The target is the cobalamin biosynthesis protein CbiG from an unclassified member of the Cyanobacteriota.

Target sequence: MEMTNYPSSHQSCPFLWIGFGCRQGTDQSVFENAVEQVFTTHGLIFETVVGIATLELRKDEQGLLTFCKKYQLPLLSFSATYLQGLPVPTPSMIVGTKVGTDSVAEACAYAAALSSSPLPPMIVIPKQVYRLDGCSGVVTIAVAQGGMEVG

Starting nanobody, numbered sequentially along the chain: QVQLQESGGGLVQAGGSLRLSCAASGRIPSLAIMGWFRQAPGKEREFVAAIIFRNNYTYDADSVKGRFAISRDNAKNTVYLQMNSLKPEDTAVYYCAAVLLDEDGNTWTVELYWGQGTQVTVSS

Predicted structure:
Amino acid sequence: MEMTNYPSSHQSCPFLWIGFGCRQGTDQSVFENAVEQVFTTHGLIFETVVGIATLELRKDEQGLLTFCKKYQLPLLSFSATYLQGLPVPTPSMIVGTKVGTDSVAEACAYAAALSSSPLPPMIVIPKQVYRLDGCSGVVTIAVAQGGMEVG
Amino acid sequence: QVQLQESGGGLVQAGGSLRLSCAASGRIPSLAIMGWFRQAPGKEREFVAAIIFRNNYTYDADSVKGRFAISRDNAKNTVYLQMNSLKPEDTAVYYCAAVLLDEDGNTWTVELYWGQGTQVTVSS
Repeated sequence: MEMTNYPSSHQSCPFLWIGFGCRQGTDQSVFENAVEQVFTTHGLIFETVVGIATLELRKDEQGLLTFCKKYQLPLLSFSATYLQGLPVPTPSMIVGTKVGTDSVAEACAYAAALSSSPLPPMIVIPKQVYRLDGCSGVVTIAVAQGGMEVG
Repeated sequence: QVQLQESGGGLVQAGGSLRLSCAASGRIPSLAIMGWFRQAPGKEREFVAAIIFRNNYTYDADSVKGRFAISRDNAKNTVYLQMNSLKPEDTAVYYCAAVLLDEDGNTWTVELYWGQGTQVTVSS
């Protein structure tokens, strides 16, 4: 997968975690399509992805596992209970939003970034939902950045 | 447990160069990320550079782009920060950091480690 760097309000986000939600039985191709669409549309660089995050309930989904193995990315999983208890997000995530997050994909991406970030993380791509004609399932995707720069 | 040891700091004239080293004691998984942060007196700690072990992709903060370069010696579990064209505003304590992404049994864990820091002082 090749991607180009694209100007955005977040200005080059080098430490990326992808959070996935999905329906049971979602095909690998749906995950690949979701990543390609998001990264191409927002000018993100796939080489800066450090890992994948999802719900513990979905950690054994075959489509997701084969995706992670193909791209040699670690897969972190979080329980729904843990995600509900996440601390208040960074100020940039609080503006116009509630404490915590409305999306499993966003919560997982944020949780992974928080666990691996020397500085407070942020959601750079909020929840988006993808289906792919001819393939089974649905993917919800979000992207969080670890705290690499402080303004 | 992993311990990070920085070395190579010191006093240098503006326009000069230094090379910082960060040696890791213990096992570093293949999915680690290592990098450098710095903190000047009275300021917040800021990112300098990092390298992703999975693909050797490197990033540099805008303030040091073109002057600093991070690199890695795979055989020695060591990362380096080559600092060229040093300016007085580069004066800070430089900290090595490592994010270890490790598979423990059937789960992945994430651990963040910091070094003790090494002083870099750039005089005019």

All structures and binding effects described here come from computation rather than measurement.

## Variant 1: A32L and Y59I

With A32L in CDR1 and Y59I in CDR2, the predicted association with the target is favored over that of the starting design. Ala32 has no steady contact, whereas Leu32 reaches the target's Trp17. Ile59 keeps the tyrosine's contact with target Pro14 and adds Phe15. The new hydrophobic contacts may outweigh a few lost elsewhere, though neither change is tested alone. Both are carried forward.

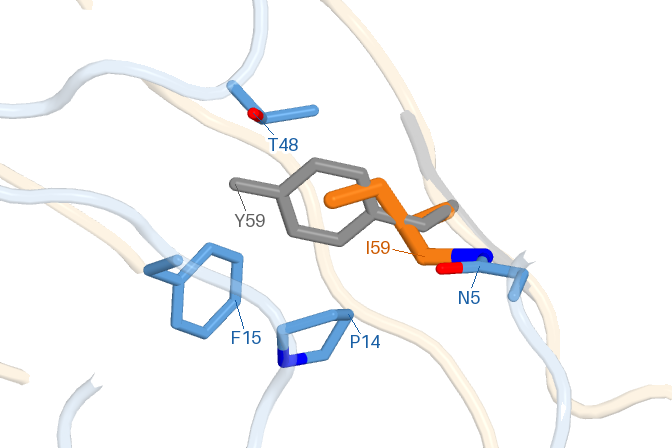
Y59I near target Pro14, Phe15 and Thr48, with the old binder overlaid on the new pose, the old side chain gray, the new one orange and target residues blue. Dashes in these pictures mark polar contacts in a single prediction; a bond that most other predictions lack is treated as absent in the text.

## Variant 2: N106G

The binder bearing N106G in CDR3 is predicted to stick about as well as the best design so far. Neither asparagine nor glycine makes steady contact here, so removing the side chain probably costs little. Asn106 stays.

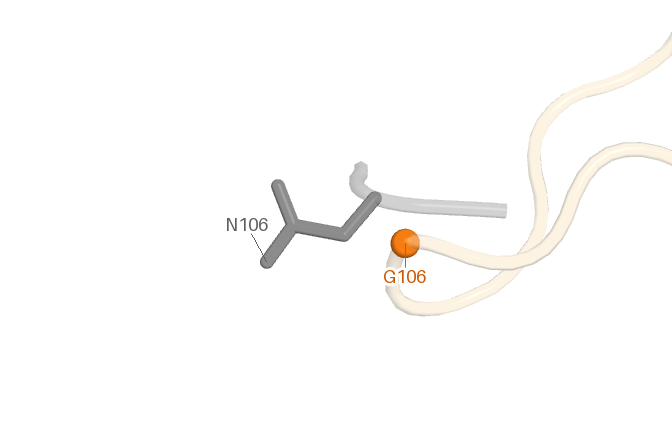
N106G, with no target residue close enough to draw.

## Variant 3: L32F and V110Y

Should L32F and V110Y be adopted, the target is expected to be held far more weakly. Phe32 trades the target's Trp17 for Val50 and Pro74. In CDR3, Val110 lies against target Leu76, Ser115 and Ser116; tyrosine keeps Leu76, reaches Trp17 and hydrogen-bonds to the Val50 backbone, but loses both serines. Two larger rings may be too much for this shared surface, and both changes are dropped.

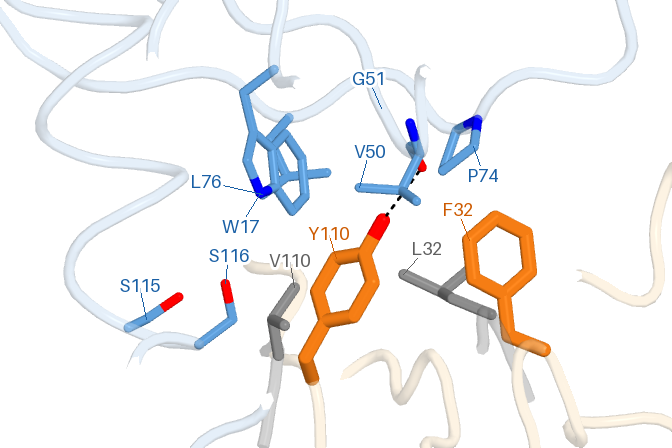
V110Y and L32F among target Trp17, Val50, Pro74, Leu76, Ser115 and Ser116.

## Variant 4: I52K

With I52K in CDR2, predicted engagement with the target remains about steady. Ile52 touches target Phe15, Thr48 and Val50. Lysine's long carbon chain keeps Phe15 and Val50, and it hydrogen-bonds to the backbone at Glu47 and Val49. Meanwhile, the binder's Arg54 loses its bonds to the backbone of target Phe46 and Val49, so gains and losses may cancel. Ile52 is retained.

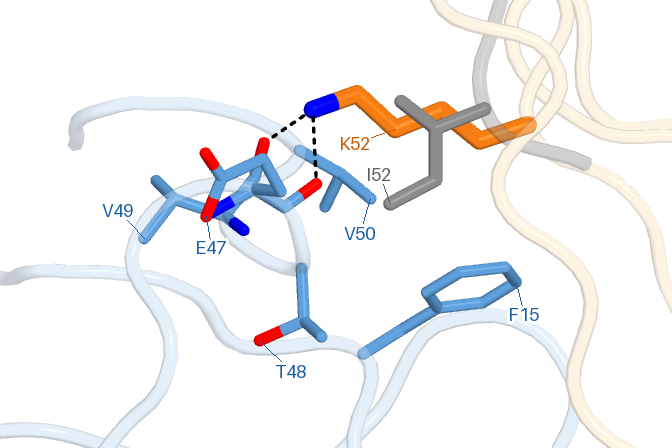
I52K beside target Phe15, Glu47, Thr48, Val49 and Val50.

## Variant 5: I33F and I52Y

Combining I33F in CDR1 with I52Y gives a binder computed to be looser than the best design so far. Phe33 meets the same target residues as isoleucine, Phe15 and Val50. Tyr52 gains Glu47 and a hydrogen bond to the Phe15 backbone but gives up Val50. The pose shifts, perhaps to accommodate the two rings, and neither change is kept.

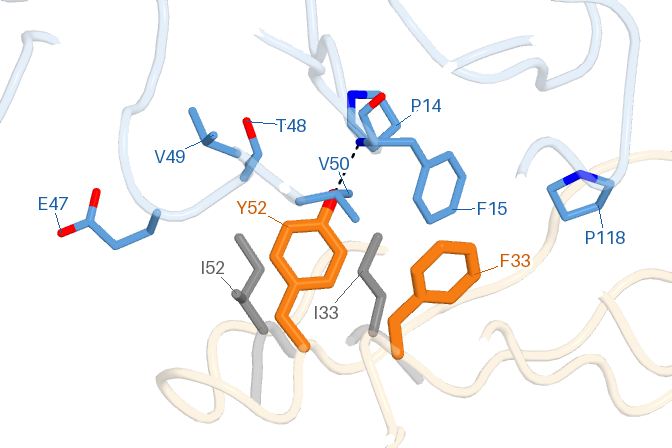
I52Y and I33F near target Phe15, Glu47, Thr48 and Val50.

## Variant 6: S30R

For the binder carrying S30R in CDR1, the modelled association is favored over that of the best design so far. Ser30 has no steady contact. Arginine is long enough to rest against the target's Pro74 and hydrogen-bond to the backbone of Gln72 in the same loop. This single change adds an attachment without any apparent sacrifice, and it is carried forward.

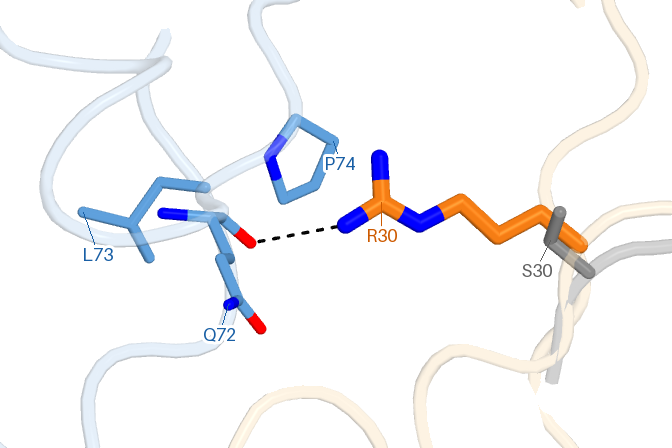
S30R beside target Gln72, Leu73 and Pro74.

## Variant 7: R30N, I33K and Y57N

The binder bearing R30N, I33K and Y57N is predicted to stick far worse than the best design so far. Its pose is too uncertain to read new contacts. The changes remove the arginine that reaches target Gln72, put a charge where Ile33 meets hydrophobic Phe15 and Val50, and take away the CDR2 ring covering target Ile45, Glu47 and Thr48. Any of these could hurt, and all are discarded.

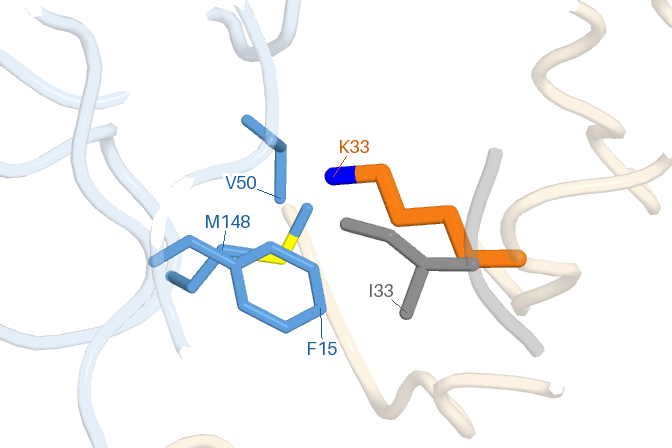
I33K with target Phe15, Val50 and Met148.

## Variant 8: R54S, Y57I and V99I

Should R54S, Y57I and V99I be adopted, a far weaker hold on the target is predicted. Again, no reliable pose emerges. In the best design so far, Arg54 hydrogen-bonds to the backbone of target Phe46, Val49 and Tyr71, a network that serine is too short to span. Its loss is a plausible cause, but replacing the Tyr57 ring or enlarging Val99 in CDR3, next to target Ser116, could also contribute. None is kept.

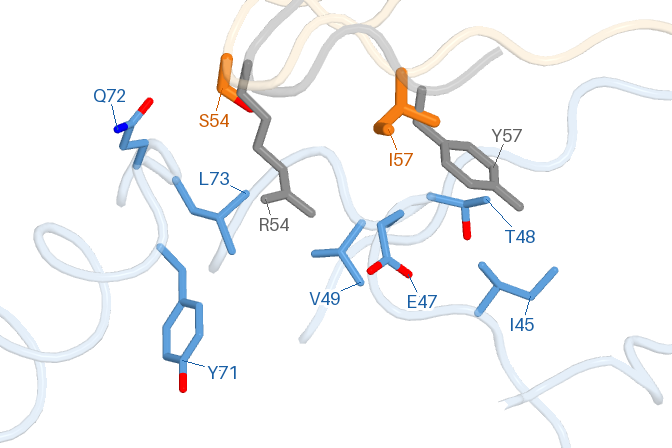
R54S and Y57I near target Ile45, Glu47, Thr48, Val49 and Tyr71.

## Variant 9: I33V, I52Y and R54Y

With I33V, I52Y and R54Y, predicted engagement fades. Val33 keeps the target's Phe15 but no longer reaches Val50. Tyr52 also leaves Val50, while bonding to the backbone at Pro14 and Thr48. Tyr54 preserves the arginine's bond to Val49 but not those to Phe46 and Tyr71. The new bonds apparently do not make up for these losses, and the variant is set aside.

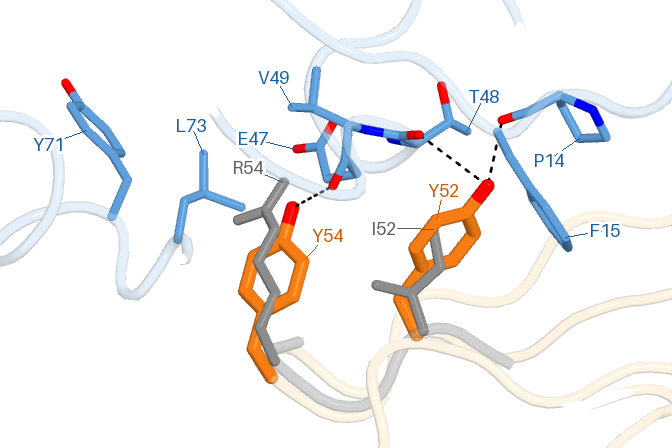
R54Y and I52Y among target Pro14, Phe15, Thr48, Val49, Tyr71 and Leu73.

## Variant 10: I59L and L112F

The variant with I59L and L112F is computed to be about on par with the best design so far. Leu59 keeps target Pro14 and Thr48 and also touches Phe15. In CDR3, Phe112 keeps the leucine's contact with target Pro118 and adds Met148. These hydrophobic swaps seem tolerated, but extra contacts bring no clear benefit, so neither is adopted.

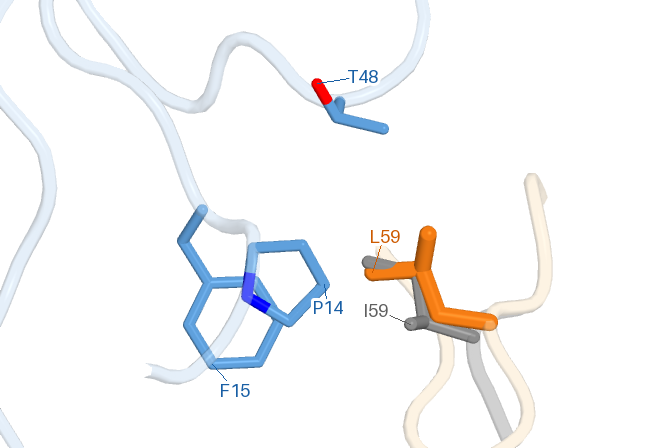
I59L against target Pro14, Phe15 and Thr48.

## Variant 11: W108N and E111H

For the binder carrying W108N and E111H in CDR3, the predicted association roughly matches that of the best design so far. Trp108 touches target Leu76 and Phe78 and bonds to the Ser77 backbone. Asparagine keeps Leu76 and bonds to the backbone of Leu75 instead. Glu111 only grazes target Ser115, and histidine makes no steady contact. The large ring therefore seems dispensable here, but neither change is carried forward.

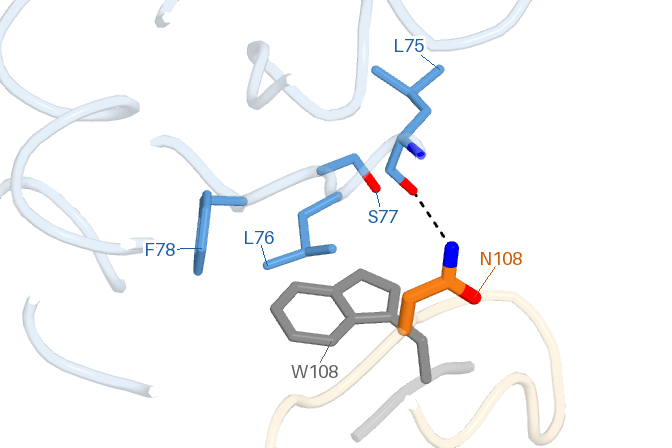
W108N along target Leu75, Leu76, Ser77 and Phe78.

## Variant 12: P29I, I33M and I59Y

The binder bearing P29I, I33M and I59Y is predicted to stick better than the best design so far. Position 29 in CDR1 makes no steady contact before or after, and flexible Met33 keeps the target's Phe15 and Val50. Tyr59 lies along target Ser12 through Phe15 and hydrogen-bonds to the Ser12 backbone. The pose shifts, bringing the binder's framework Phe47 onto target Phe15 and Met148.

This restores the starting tyrosine, which originally touched only Pro14, so a residue's value may depend on its neighbors and the pose. All three changes are kept, with their separate effects unknown.

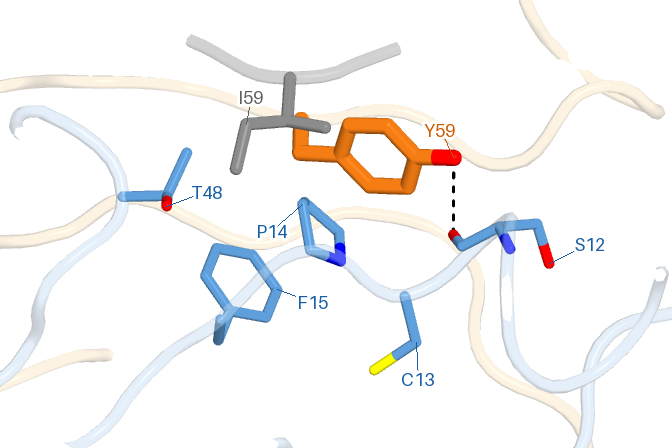
I59Y beside target Ser12, Cys13, Pro14 and Phe15.

## Variant 13: T107Q and T109V

Should T107Q and T109V be adopted in CDR3, the target is expected to be held more weakly. Thr107 touches target Glu56 and Ser77, and Thr109 touches Phe78, but neither replacement makes steady contact. Between them, Trp108 loses its backbone-to-backbone hydrogen bond with target Ser77. The threonines may help align this stretch with the target's strand, and both stay.

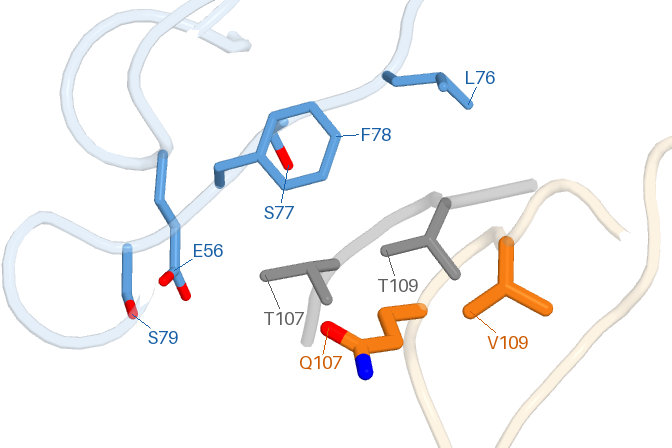
T107Q and T109V near target Glu56, Ser77 and Phe78.

## Variant 14: V99I

With V99I alone, predicted engagement fades. Both side chains touch the target's Ser116, so the local contact does not explain the result. Elsewhere, binder Arg30 loses target Pro74 and binder Met33 loses target Val50, while other contacts form. The extra carbon may nudge neighboring loops out of place. Val99 stays.

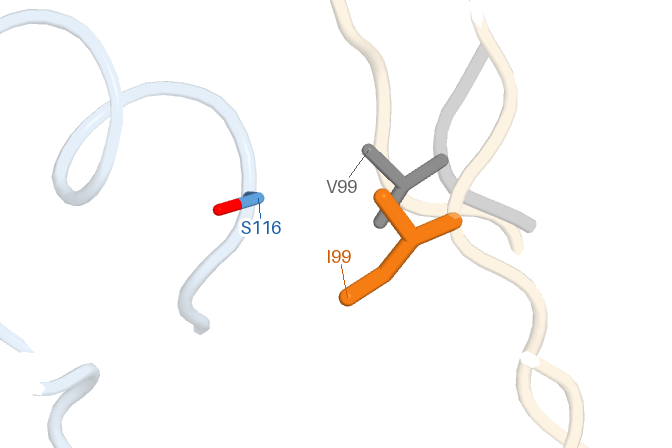
V99I next to target Ser116.

## Variant 15: I52R and L112V

Pairing I52R with L112V gives a binder computed to be far looser than the best design so far, with no trustworthy pose. Arginine replaces the isoleucine against target Phe15 and Thr48, and valine shortens the leucine along target Ser116 to Pro118. Lysine was tolerated at 52, so charge alone is an unlikely explanation; arginine's bulk or valine's shorter reach may matter. Both are dropped.

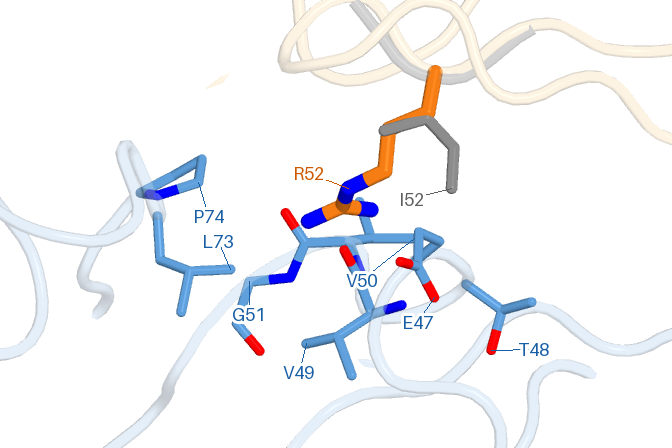
I52R, overlaid on the earlier design's pose, near target Glu47, Thr48, Val49 and Val50.

## Variant 16: R54T, L101W and W108K

For the binder carrying R54T, L101W and W108K, the predicted association is disfavored relative to the best design so far. Thr54 loses the arginine's backbone bonds and only brushes target Gln72. Trp101 in CDR3 meets target Leu76 more fully than leucine does, but Lys108 loses the bonds to Ser77, and the flanking threonines let go of target Glu56 and Phe78. One improved contact probably cannot offset two weakened attachments. None of the changes is kept.

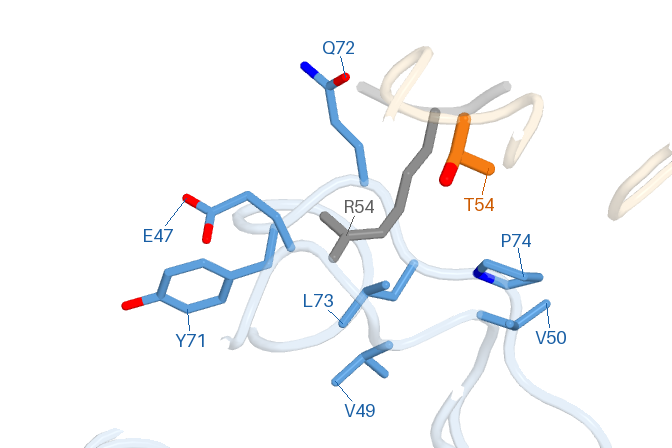
R54T near target Val49, Tyr71, Gln72 and Leu73.

## What the target favors

The best design overall is variant 12, which differs from the start by P29I, S30R, A32L and I33M. It has a confidently modelled interface and is predicted to bind far better than the starting nanobody.

Final sequence: QVQLQESGGGLVQAGGSLRLSCAASGRIIRLLMMGWFRQAPGKEREFVAAIIFRNNYTYDADSVKGRFAISRDNAKNTVYLQMNSLKPEDTAVYYCAAVLLDEDGNTWTVELYWGQGTQVTVSS

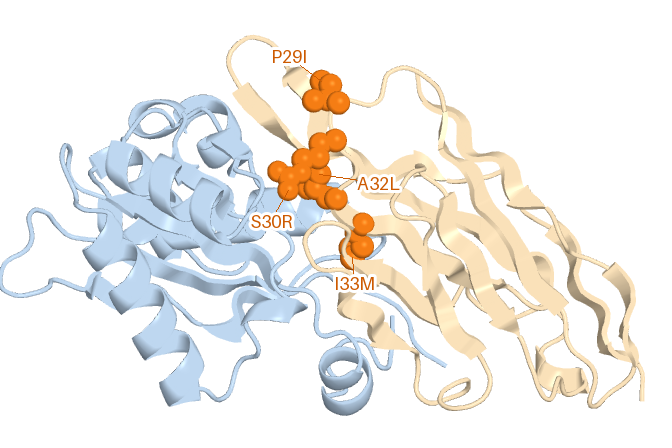
The final complex, with the target pale blue, the binder pale orange and side chains that differ from the start as orange spheres.

The predictions favor long hydrogen-bond donors that reach the target's exposed backbone. Arg30 at target Gln72 is the one gain traced to a single change. Arg54 ties together target Phe46, Val49 and Tyr71, and every variant replacing it fares worse, although always alongside other changes.

Around target Phe15, Val50 and Pro74, the predictions favor nonaromatic hydrophobic residues: Leu32, Met33 and Ile52, with lysine tolerated at 52. Rings suit binder positions 57, over target Glu47 and Thr48, and 59, along target Ser12 to Phe15 in the final pose. Framework Phe37 and Phe47 add hydrophobic cover at target Met148.

In CDR3, the predictions favor threonines at 107 and 109, flanking the backbone pairing with target Ser77, and compact Val99, Val110 and Leu112 near target Ser115 to Pro118. Positions 106, 108 and 111 appear more forgiving. They argue against enlarging Val99, shortening Arg54, or introducing pairs of aromatic rings among positions 32, 33, 52 and 110, even when those rings make new contacts.